Engineer: The target is a Uma2 family endonuclease from a Chloroflexota bacterium.

Target sequence: MNFYRIMGLMGKGSLMLHERLYTPTEFLEFVQQPENAGRWFELVQGEIVEVPPPTILHTLIGTAFARFLGNFVTTHHLGYVTADGGAYMLGPGMIYVPDAAYISYERAPHVPEKYFLAAPDLAVEIVSPNDKPHEVQKKVANYLEAGTRLVWVVYPEEKAVYVWRKADEGQMLVKKVDLNGILEGDDVLPGFQLAVRDVFPE

Starting nanobody, numbered sequentially along the chain: QVQLVETGGGLVQAGGSLRLSCATSGFFFNILLAGWYRQAPGKERELVASISIDGAPKYADSVKGRFTISRDNAKNTISLEMNSLKPDDTAVYYCNIIVLGYGIFSNWGQGTQVTVSS

The predicted pose of the binder on its target:
């Protein structure tokens, strides 16, 4: 193994594709090139990372989150909810596409042309078998540093959700909510409740 | 997965009109940007028209006022209405989309020939 394997340490579940940093505009141009067509990418702190397609189970869980969040957010006129395909620019060189997300009208008063220019208020990330724990924690930290207030990390095999938030003094808090538990919207979506059992297919 | 199929190309005399259509499969994907590109022999592929997720169109200077791009979400199609065609419009026309999913994805159609005779 050689010099480029060291660069792959930042994305052990994904191959590091390039040595330089990319802007969001350059990233979209890269994605559009014919040799890159038909493949899925994310921009992570200026680095282009290829991502694997989700499983059917992953997709069904994501759809359930987007449905429950979407119904609540729409009924209360709070903002937008995205499912697969909602992109959020968290900062220079960082575009994430959470499996589901909520962004308030305060952060996004209108539907953007290409992607949201602010972090979502709440992000849902569903862990795949290829995701490493360190990489998941890094993604959570990036969301919270960019101003996301609540991150739900879903582990399908465990049938549990880990609820992450910023704590006082810049620390992060995590709480596990298992299959019999209830996800709360807290101060982000006051009054929202979702039984963890309801996001898993029967 | 995501497939694009162009139709509507053909031979037309200068001053004529054509309507290109791009059928997309997988209408569950959020299309960030859709566009028509063209490539004449010996030239690079160039943007003709694009339409963003909010429906705002953009056009190459060479086609402004003559071409109209539109998107029909109910039919999963992206159309290019081409009027006042000129011989310089002769090219293979390609449909492209950039899709938002569990990441960002792009795909191309196979292209449709447009030939404008003088």
């Amino acid at each position: 193994m050689n010099f480029y394997r060291i660069m792959g340490l930042m994305g052990k579940g994904s191959l590091m594709l390039h040595e330089r940093l990319y802007t969001p505009t350059e990233f979209l141009e890269f994605v559009q090139q014919p040799e890159n067509a038909g493949r899925w990418f994310e921009l992570v702190q200026g680095e282009i990372v290829e991502v694997p397609p989700p499983t059917i189970l992953h997709t069904l869980i994501g759809t359930a989150f987007a449905r429950f969040l979407g119904n609540f957010v729409t009924t209360h006129h709070l903002g937008y909810v995205t499912a697969d395909g909602g992109a959020y620019m968290l900062g220079p060189g960082m575009i994430y596409v959470p499996d589901a997300a909520y962004i308030s009208y305060e952060r996004a008063p209108h539907v953007p042309e290409k992607y949201f220019l602010a972090a979502p208020d709440l992000a849902v990330e569903i862990v795949s078998p290829n995701d490493k724990p360190h990489e998941v924690q890094k993604k959570v930290a990036n969301y919270l540093e960019a101003g996301t207030r609540l991150v739900w990390v879903v582990y399908p095999e465990e049938k549990a959700v880990y609820v992450w938030r910023k704590a006082d003094e810049g620390q992060m808090l995590v709480k596990k909510v298992d299959l019999n538990g209830i996800l709360e919207g807290d101060d982000v979506l006051p009054g929202f409740q979702l039984a963890v059992r309801d996001v898993f297919p029967e | 997965q995501v497939q694009l199929v162009e139709t509507g190309g053909g031979l037309v005399q200068a001053g004529g009109s054509l309507r290109l259509s791009c059928a997309t499969s997988g209408f569950f994907f959020n299309i960030l940007l859709a566009g028509w590109y063209r490539q004449a022999p010996g030239k690079e592929r160039e943007l003709v028209a694009s339409i963003s997720i909010d429906g705002a169109p953009k056009y190459a200077d060479s086609v402004k006022g003559r071409f109209t791009i539109s998107r029909d979400n109910a039919k999963n199609t992206i159309s290019l209405e081409m009027n006042s065609l000129k011989p310089d419009d002769t090219a293979v026309y390609y449909c492209n989309i950039i899709v938002l999913g569990y990441g960002i994805f792009s795909n191309w159609g196979q292209g449709t020939q447009v030939t404008v005779s003088s």

Analyst: All structures and effects here come from comparing computed predictions, and none is measured.

Engineer: Does the D54T+G103V+I104L+F105H variant bind more tightly than the starting design, our baseline?

Analyst: No, predicted binding is far weaker, with no reliable pose. In the baseline's CDR3, Ile104 rests against target Phe27, Leu28 and Val31, and Phe105 against Gly38, Arg39 and Trp40. Binder Gly103 lies near several target residues, so valine may crowd it, but four simultaneous mutations leave the cause open.

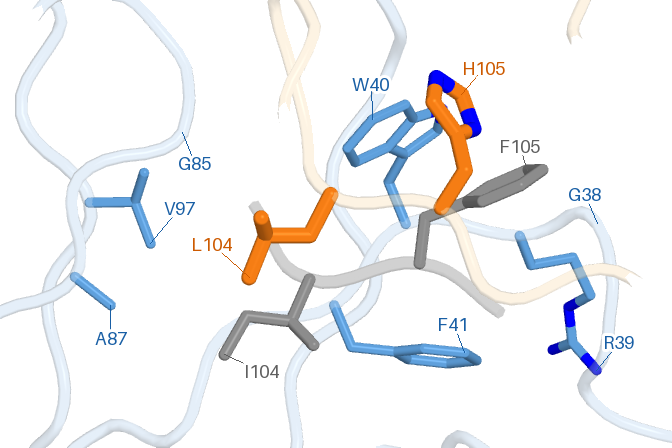
I104L+F105H overlaid on the baseline pose near target Arg39, Trp40 and Phe41, with old side chains gray, new ones orange and target residues blue. Only one of the repeated predictions is pictured each time, with dashes for its possible hydrogen bonds; a bond that most other predictions lack is treated as absent in the text.

Engineer: Is Y102H likely to hurt the interaction?

Analyst: Yes, it likely hurts it. Tyr102, in CDR3, hydrogen-bonds to target Trp40 and nestles against it and the stretch from Val51 to Pro54. The histidine variant has no dependable pose, perhaps because a smaller, more polar ring covers that greasy surface less well.

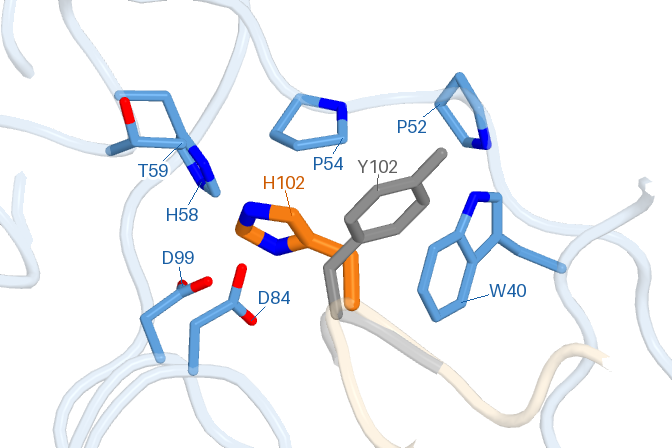
Y102H with target Trp40, Pro52, Pro54 and Asp84.

Engineer: Does Y102I damage the interface?

Analyst: Yes, binding likely suffers, and the model again cannot place the binder confidently. Isoleucine is hydrophobic but lacks tyrosine's flat ring and hydroxyl, which suggests that greasiness alone is not enough here.

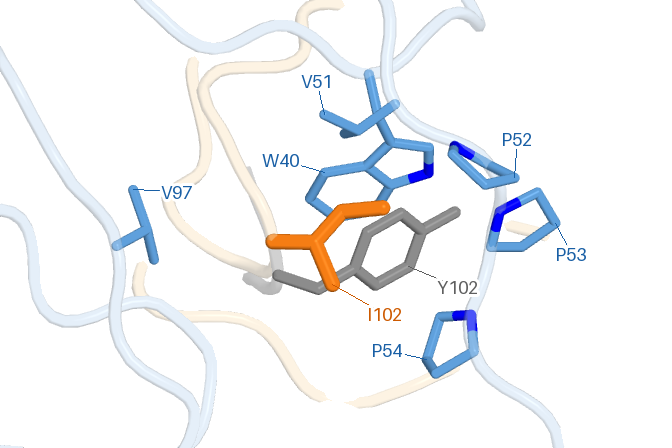
Y102I overlaid on the baseline pose beside target Trp40 and Val51 to Pro54.

Engineer: Does I104F+F105S tend to improve or spoil binding?

Analyst: The prediction is that it improves it, so this becomes the baseline. Binder Phe104 keeps the backbone hydrogen bond to target Phe41 and still meets Phe27 and Leu28, a hydrophobic patch that plausibly suits a ring. Binder Ser105 gives up some packing but stays against target Trp40 and adds a hydrogen bond to the Arg39 backbone. Either mutation could supply the gain.

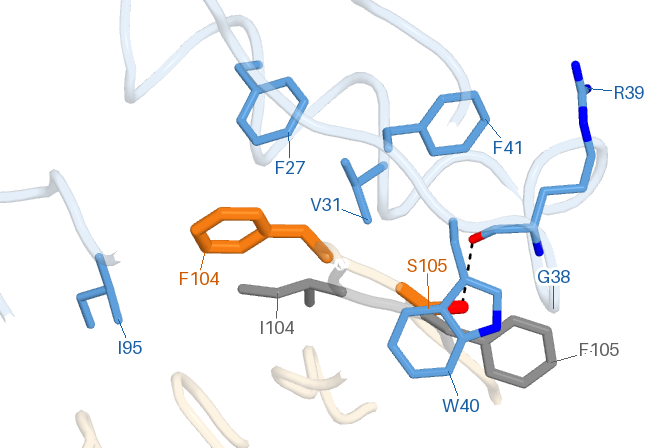
I104F+F105S with target Phe27, Val31, Arg39, Trp40 and Phe41.

Engineer: Does Y102M gain or lose affinity?

Analyst: It loses predicted affinity. Binder Met102 still reaches target Trp40 and Pro54, but the hydrogen bond disappears, along with the packing on Val51, Pro52 and Pro53. A flexible chain seems a poor substitute for the ring, even though framework Trp108 gains contact with target Gln32.

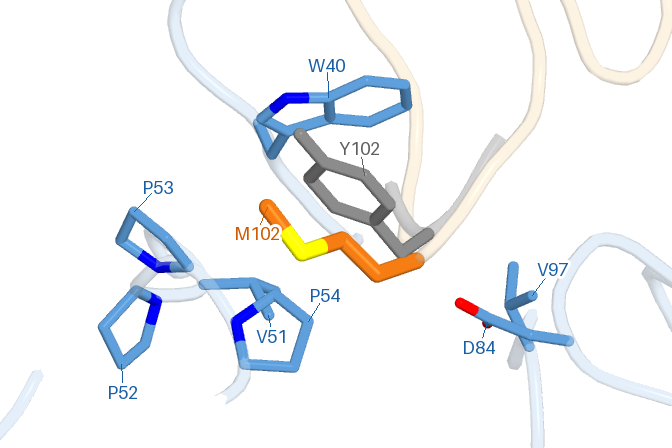
Y102M with target Trp40 and Val51 to Pro54.

Engineer: Does F29L+L100V bind more tightly than the baseline?

Analyst: Yes, it is predicted to bind more tightly, and both mutations carry forward. Phe29 in CDR1 and Leu100 in CDR3 only graze the target. Their replacements make closer contact, Leu29 with target Trp40 and Val100 with Gly85. Smaller hydrophobic side chains may let the loops settle better, though their contributions cannot be separated.

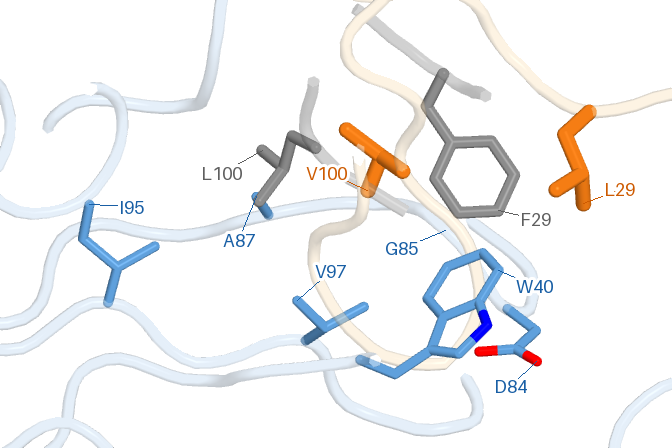
F29L+L100V near target Trp40, Asp84, Gly85 and Val97.

Engineer: Is L32I+I98L likely to hurt the interaction?

Analyst: No, it probably stays the same, and so does the baseline. In CDR1, Ile32 loses leucine's contact with target Leu28 and only brushes Lys114. In CDR3, Leu98 keeps target Leu28 and trades Gln32 for Val31, while binder Trp108 picks up target Pro34. These swaps between isomers seem just to redistribute the packing.

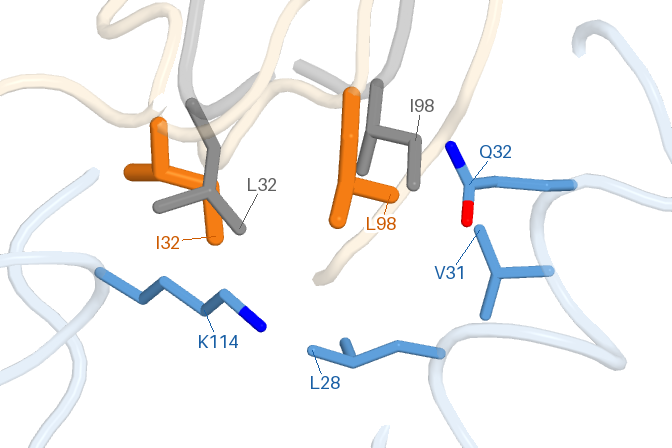
L32I+I98L with target Leu28, Val31, Gln32 and Lys114.

Engineer: Does D54S+Y102H damage the interface?

Analyst: No, binding likely holds at about the same level, and neither mutation is kept. In CDR2, Ser54 replaces a negative charge beside target Glu113 with a hydrogen bond to it. Binder His102 retains most of the packing and bonds to the target's Pro52 backbone, but loses the hydrogen bonds to Trp40 and Asp84. Since Y102H alone is unfavorable on the starting design, a gain and a loss may be cancelling.

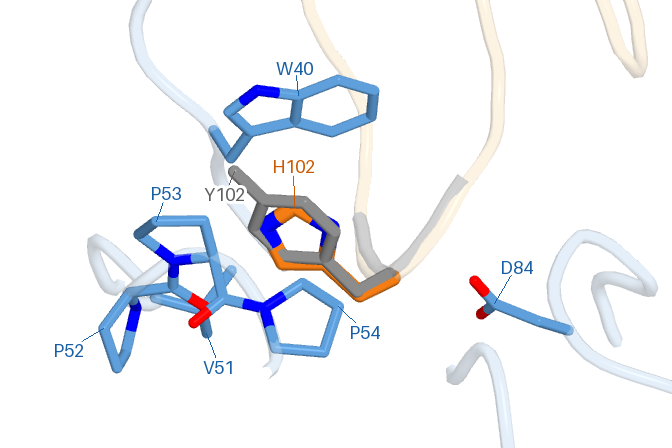
Y102H with target Trp40, Val51 to Pro54, and Asp84.

Engineer: Does L32I+I53R+I98L+V99Q tend to improve or spoil binding?

Analyst: It is expected to improve it, and all four join the baseline. Binder Leu98 now spans target Leu28, Val31 and Gln32, Ile32 leans on Lys114, and Trp108 gains Pro34. Binder Gln99 lies against target Trp40, as valine does. L32I+I98L alone is neutral, which points to I53R or V99Q, possibly in concert with that pair. Arg53 in CDR2 could complement target Glu113 in charge, but it makes less contact than isoleucine, so the contacts do not clearly explain the gain.

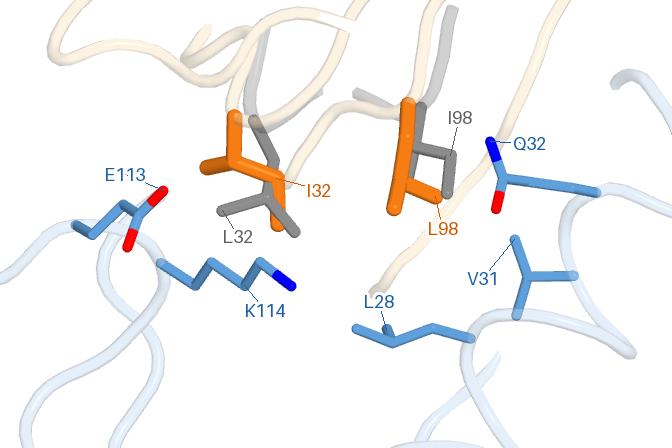
L32I+I98L with target Leu28, Val31, Gln32, Glu113 and Lys114.

Engineer: Does I32V+V100D gain or lose affinity?

Analyst: It loses a great deal of predicted affinity, and no trustworthy pose remains. Binder Val100 sits against target Gly85 and Val97, where aspartate would probably bury a charge without a partner. Shortening binder Ile32 may also weaken its contact with target Lys114, so the aspartate is only a suspect.

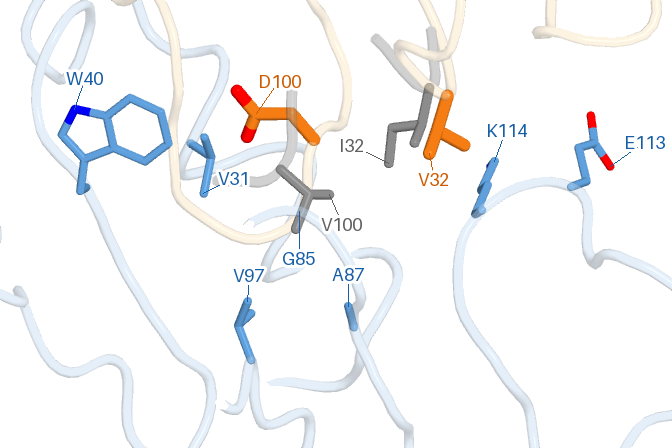
I32V+V100D overlaid on the baseline pose near target Gly85, Val97 and Lys114.

Engineer: Does L29Y+R53K+G101T+S106G bind more tightly than the baseline?

Analyst: No, modelled binding is much weaker and the pose is uncertain. Binder Leu29 and Arg53 make only glancing contact in this baseline, whereas the two CDR3 positions are well engaged. Gly101 forms a backbone hydrogen bond with target Gly85, which threonine's bulk could distort. Binder Ser106 bonds to the backbones of target Val31 and Gly38, and glycine would remove its hydroxyl and loosen the loop. No single cause is isolated.

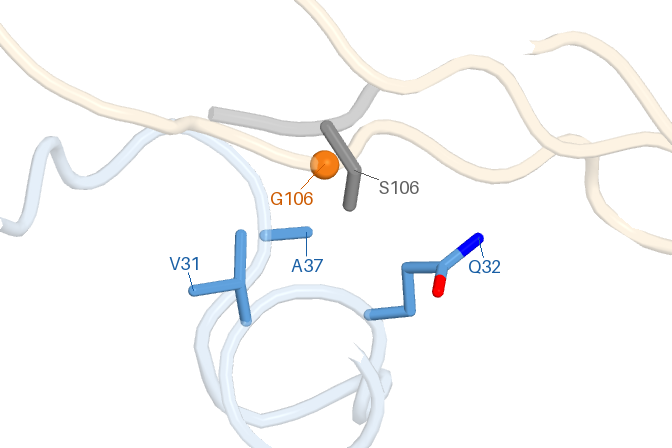
S106G with target Val31, Gln32 and Ala37.

Engineer: Is F104H+S106P likely to hurt the interaction?

Analyst: Yes, it likely hurts it severely, leaving no convincing pose. Binder Phe104 by now fills a pocket of target Phe27, Leu28, Val31, Ala87, Ile95, Val97 and Tyr115, probably too hydrophobic for histidine. Proline at binder position 106 has neither a hydroxyl nor a backbone NH to donate hydrogen bonds. Either loss could be enough.

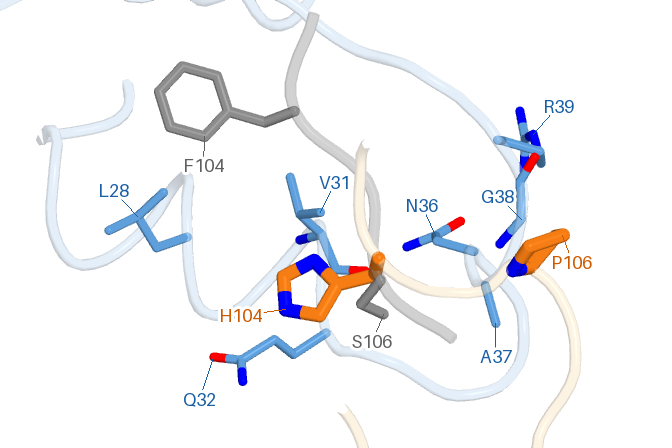
F104H+S106P overlaid on the baseline pose near target Leu28, Val31, Gln32 and Gly38.

Engineer: Does L33G damage the interface?

Analyst: Yes, binding likely suffers greatly, with no well-defined complex. Leu33 in CDR1 hardly reaches target Gln32, so direct contacts do not account for this. It may support the nanobody's own fold or loop shape, which glycine would leave unbraced.

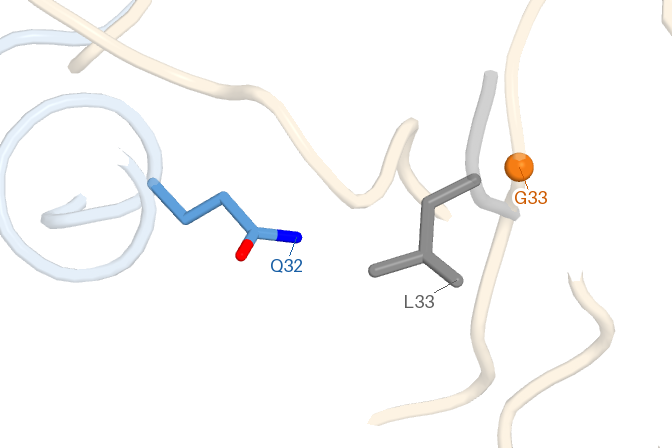
L33G overlaid on the baseline pose beside target Gln32.

Engineer: Does D54S tend to improve or spoil binding?

Analyst: In the prediction it improves it, and it carries forward. Binder Asp54 puts a negative charge next to target Glu113, while Ser54 hydrogen-bonds to that residue through both side chain and backbone. Replacing repulsion with hydrogen bonds is the likely benefit. This also supports the idea that D54S offsets Y102H in their shared trial.

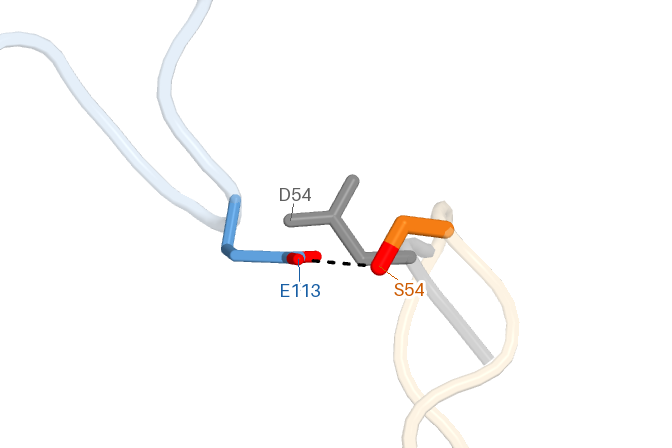
D54S with target Glu113.

Engineer: Does S105G+S106R gain or lose affinity?

Analyst: It loses predicted affinity by a wide margin, and the pose becomes unreliable. Glycine removes the hydroxyl that links binder Ser105 to the target's Arg39 backbone. Arginine may be too long for the spot where binder Ser106 tucks against target Val31 and Gln32. Neither is tested alone.

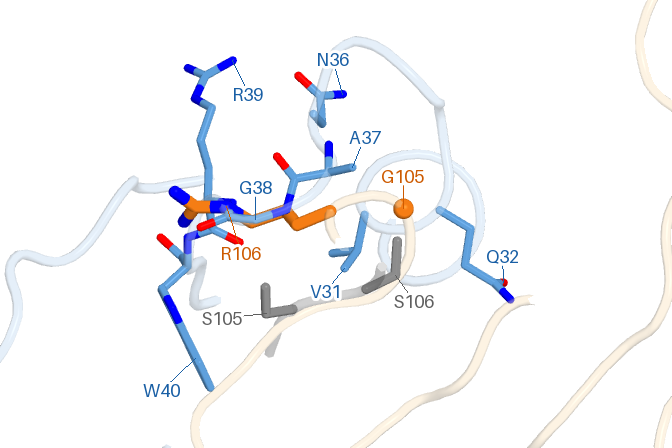
S105G+S106R overlaid on the baseline pose near target Val31, Gln32, Arg39 and Trp40.

Engineer: Which design comes out best overall?

Analyst: The one carrying F29L+L32I+I53R+D54S+I98L+V99Q+L100V+I104F+F105S. It has a confidently modelled interface and is predicted to bind far better than the start.

Final sequence: QVQLVETGGGLVQAGGSLRLSCATSGFFLNIILAGWYRQAPGKERELVASISRSGAPKYADSVKGRFTISRDNAKNTISLEMNSLKPDDTAVYYCNILQVGYGFSSNWGQGTQVTVSS

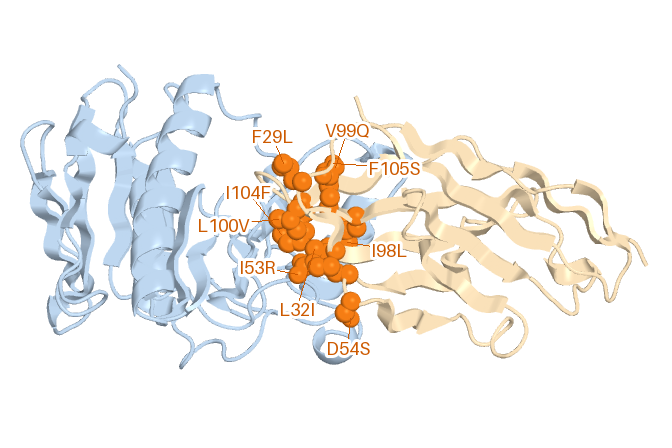
The whole final complex, with the target pale blue, the binder pale orange and side chains that differ from the start as orange spheres.

Engineer: What does this target want from a binder?

Analyst: The predictions favor an interface carried mainly by CDR3. Tyrosine at binder position 102 covers target Trp40 and Val51 to Pro54, and phenylalanine at 104 fills the pocket around target Phe27 and Ile95. Binder positions 98 and 100 suit modest hydrophobic side chains, and serines at 105 and 106 hydrogen-bond to the target's backbone. Around this core, a small neutral donor at binder position 54 suits target Glu113, while binder Tyr37, Asn96 and Trp108 hold target Gln32.

They disfavor a negative charge beside target Glu113, replacing binder Tyr102 with histidine, isoleucine or methionine, and stripping binder Leu33 to glycine. With less certainty, because the mutations come in groups, they also argue against charge at binder position 100, a polar ring at 104, added bulk at Gly101 or Gly103, and giving up the serines at 105 and 106.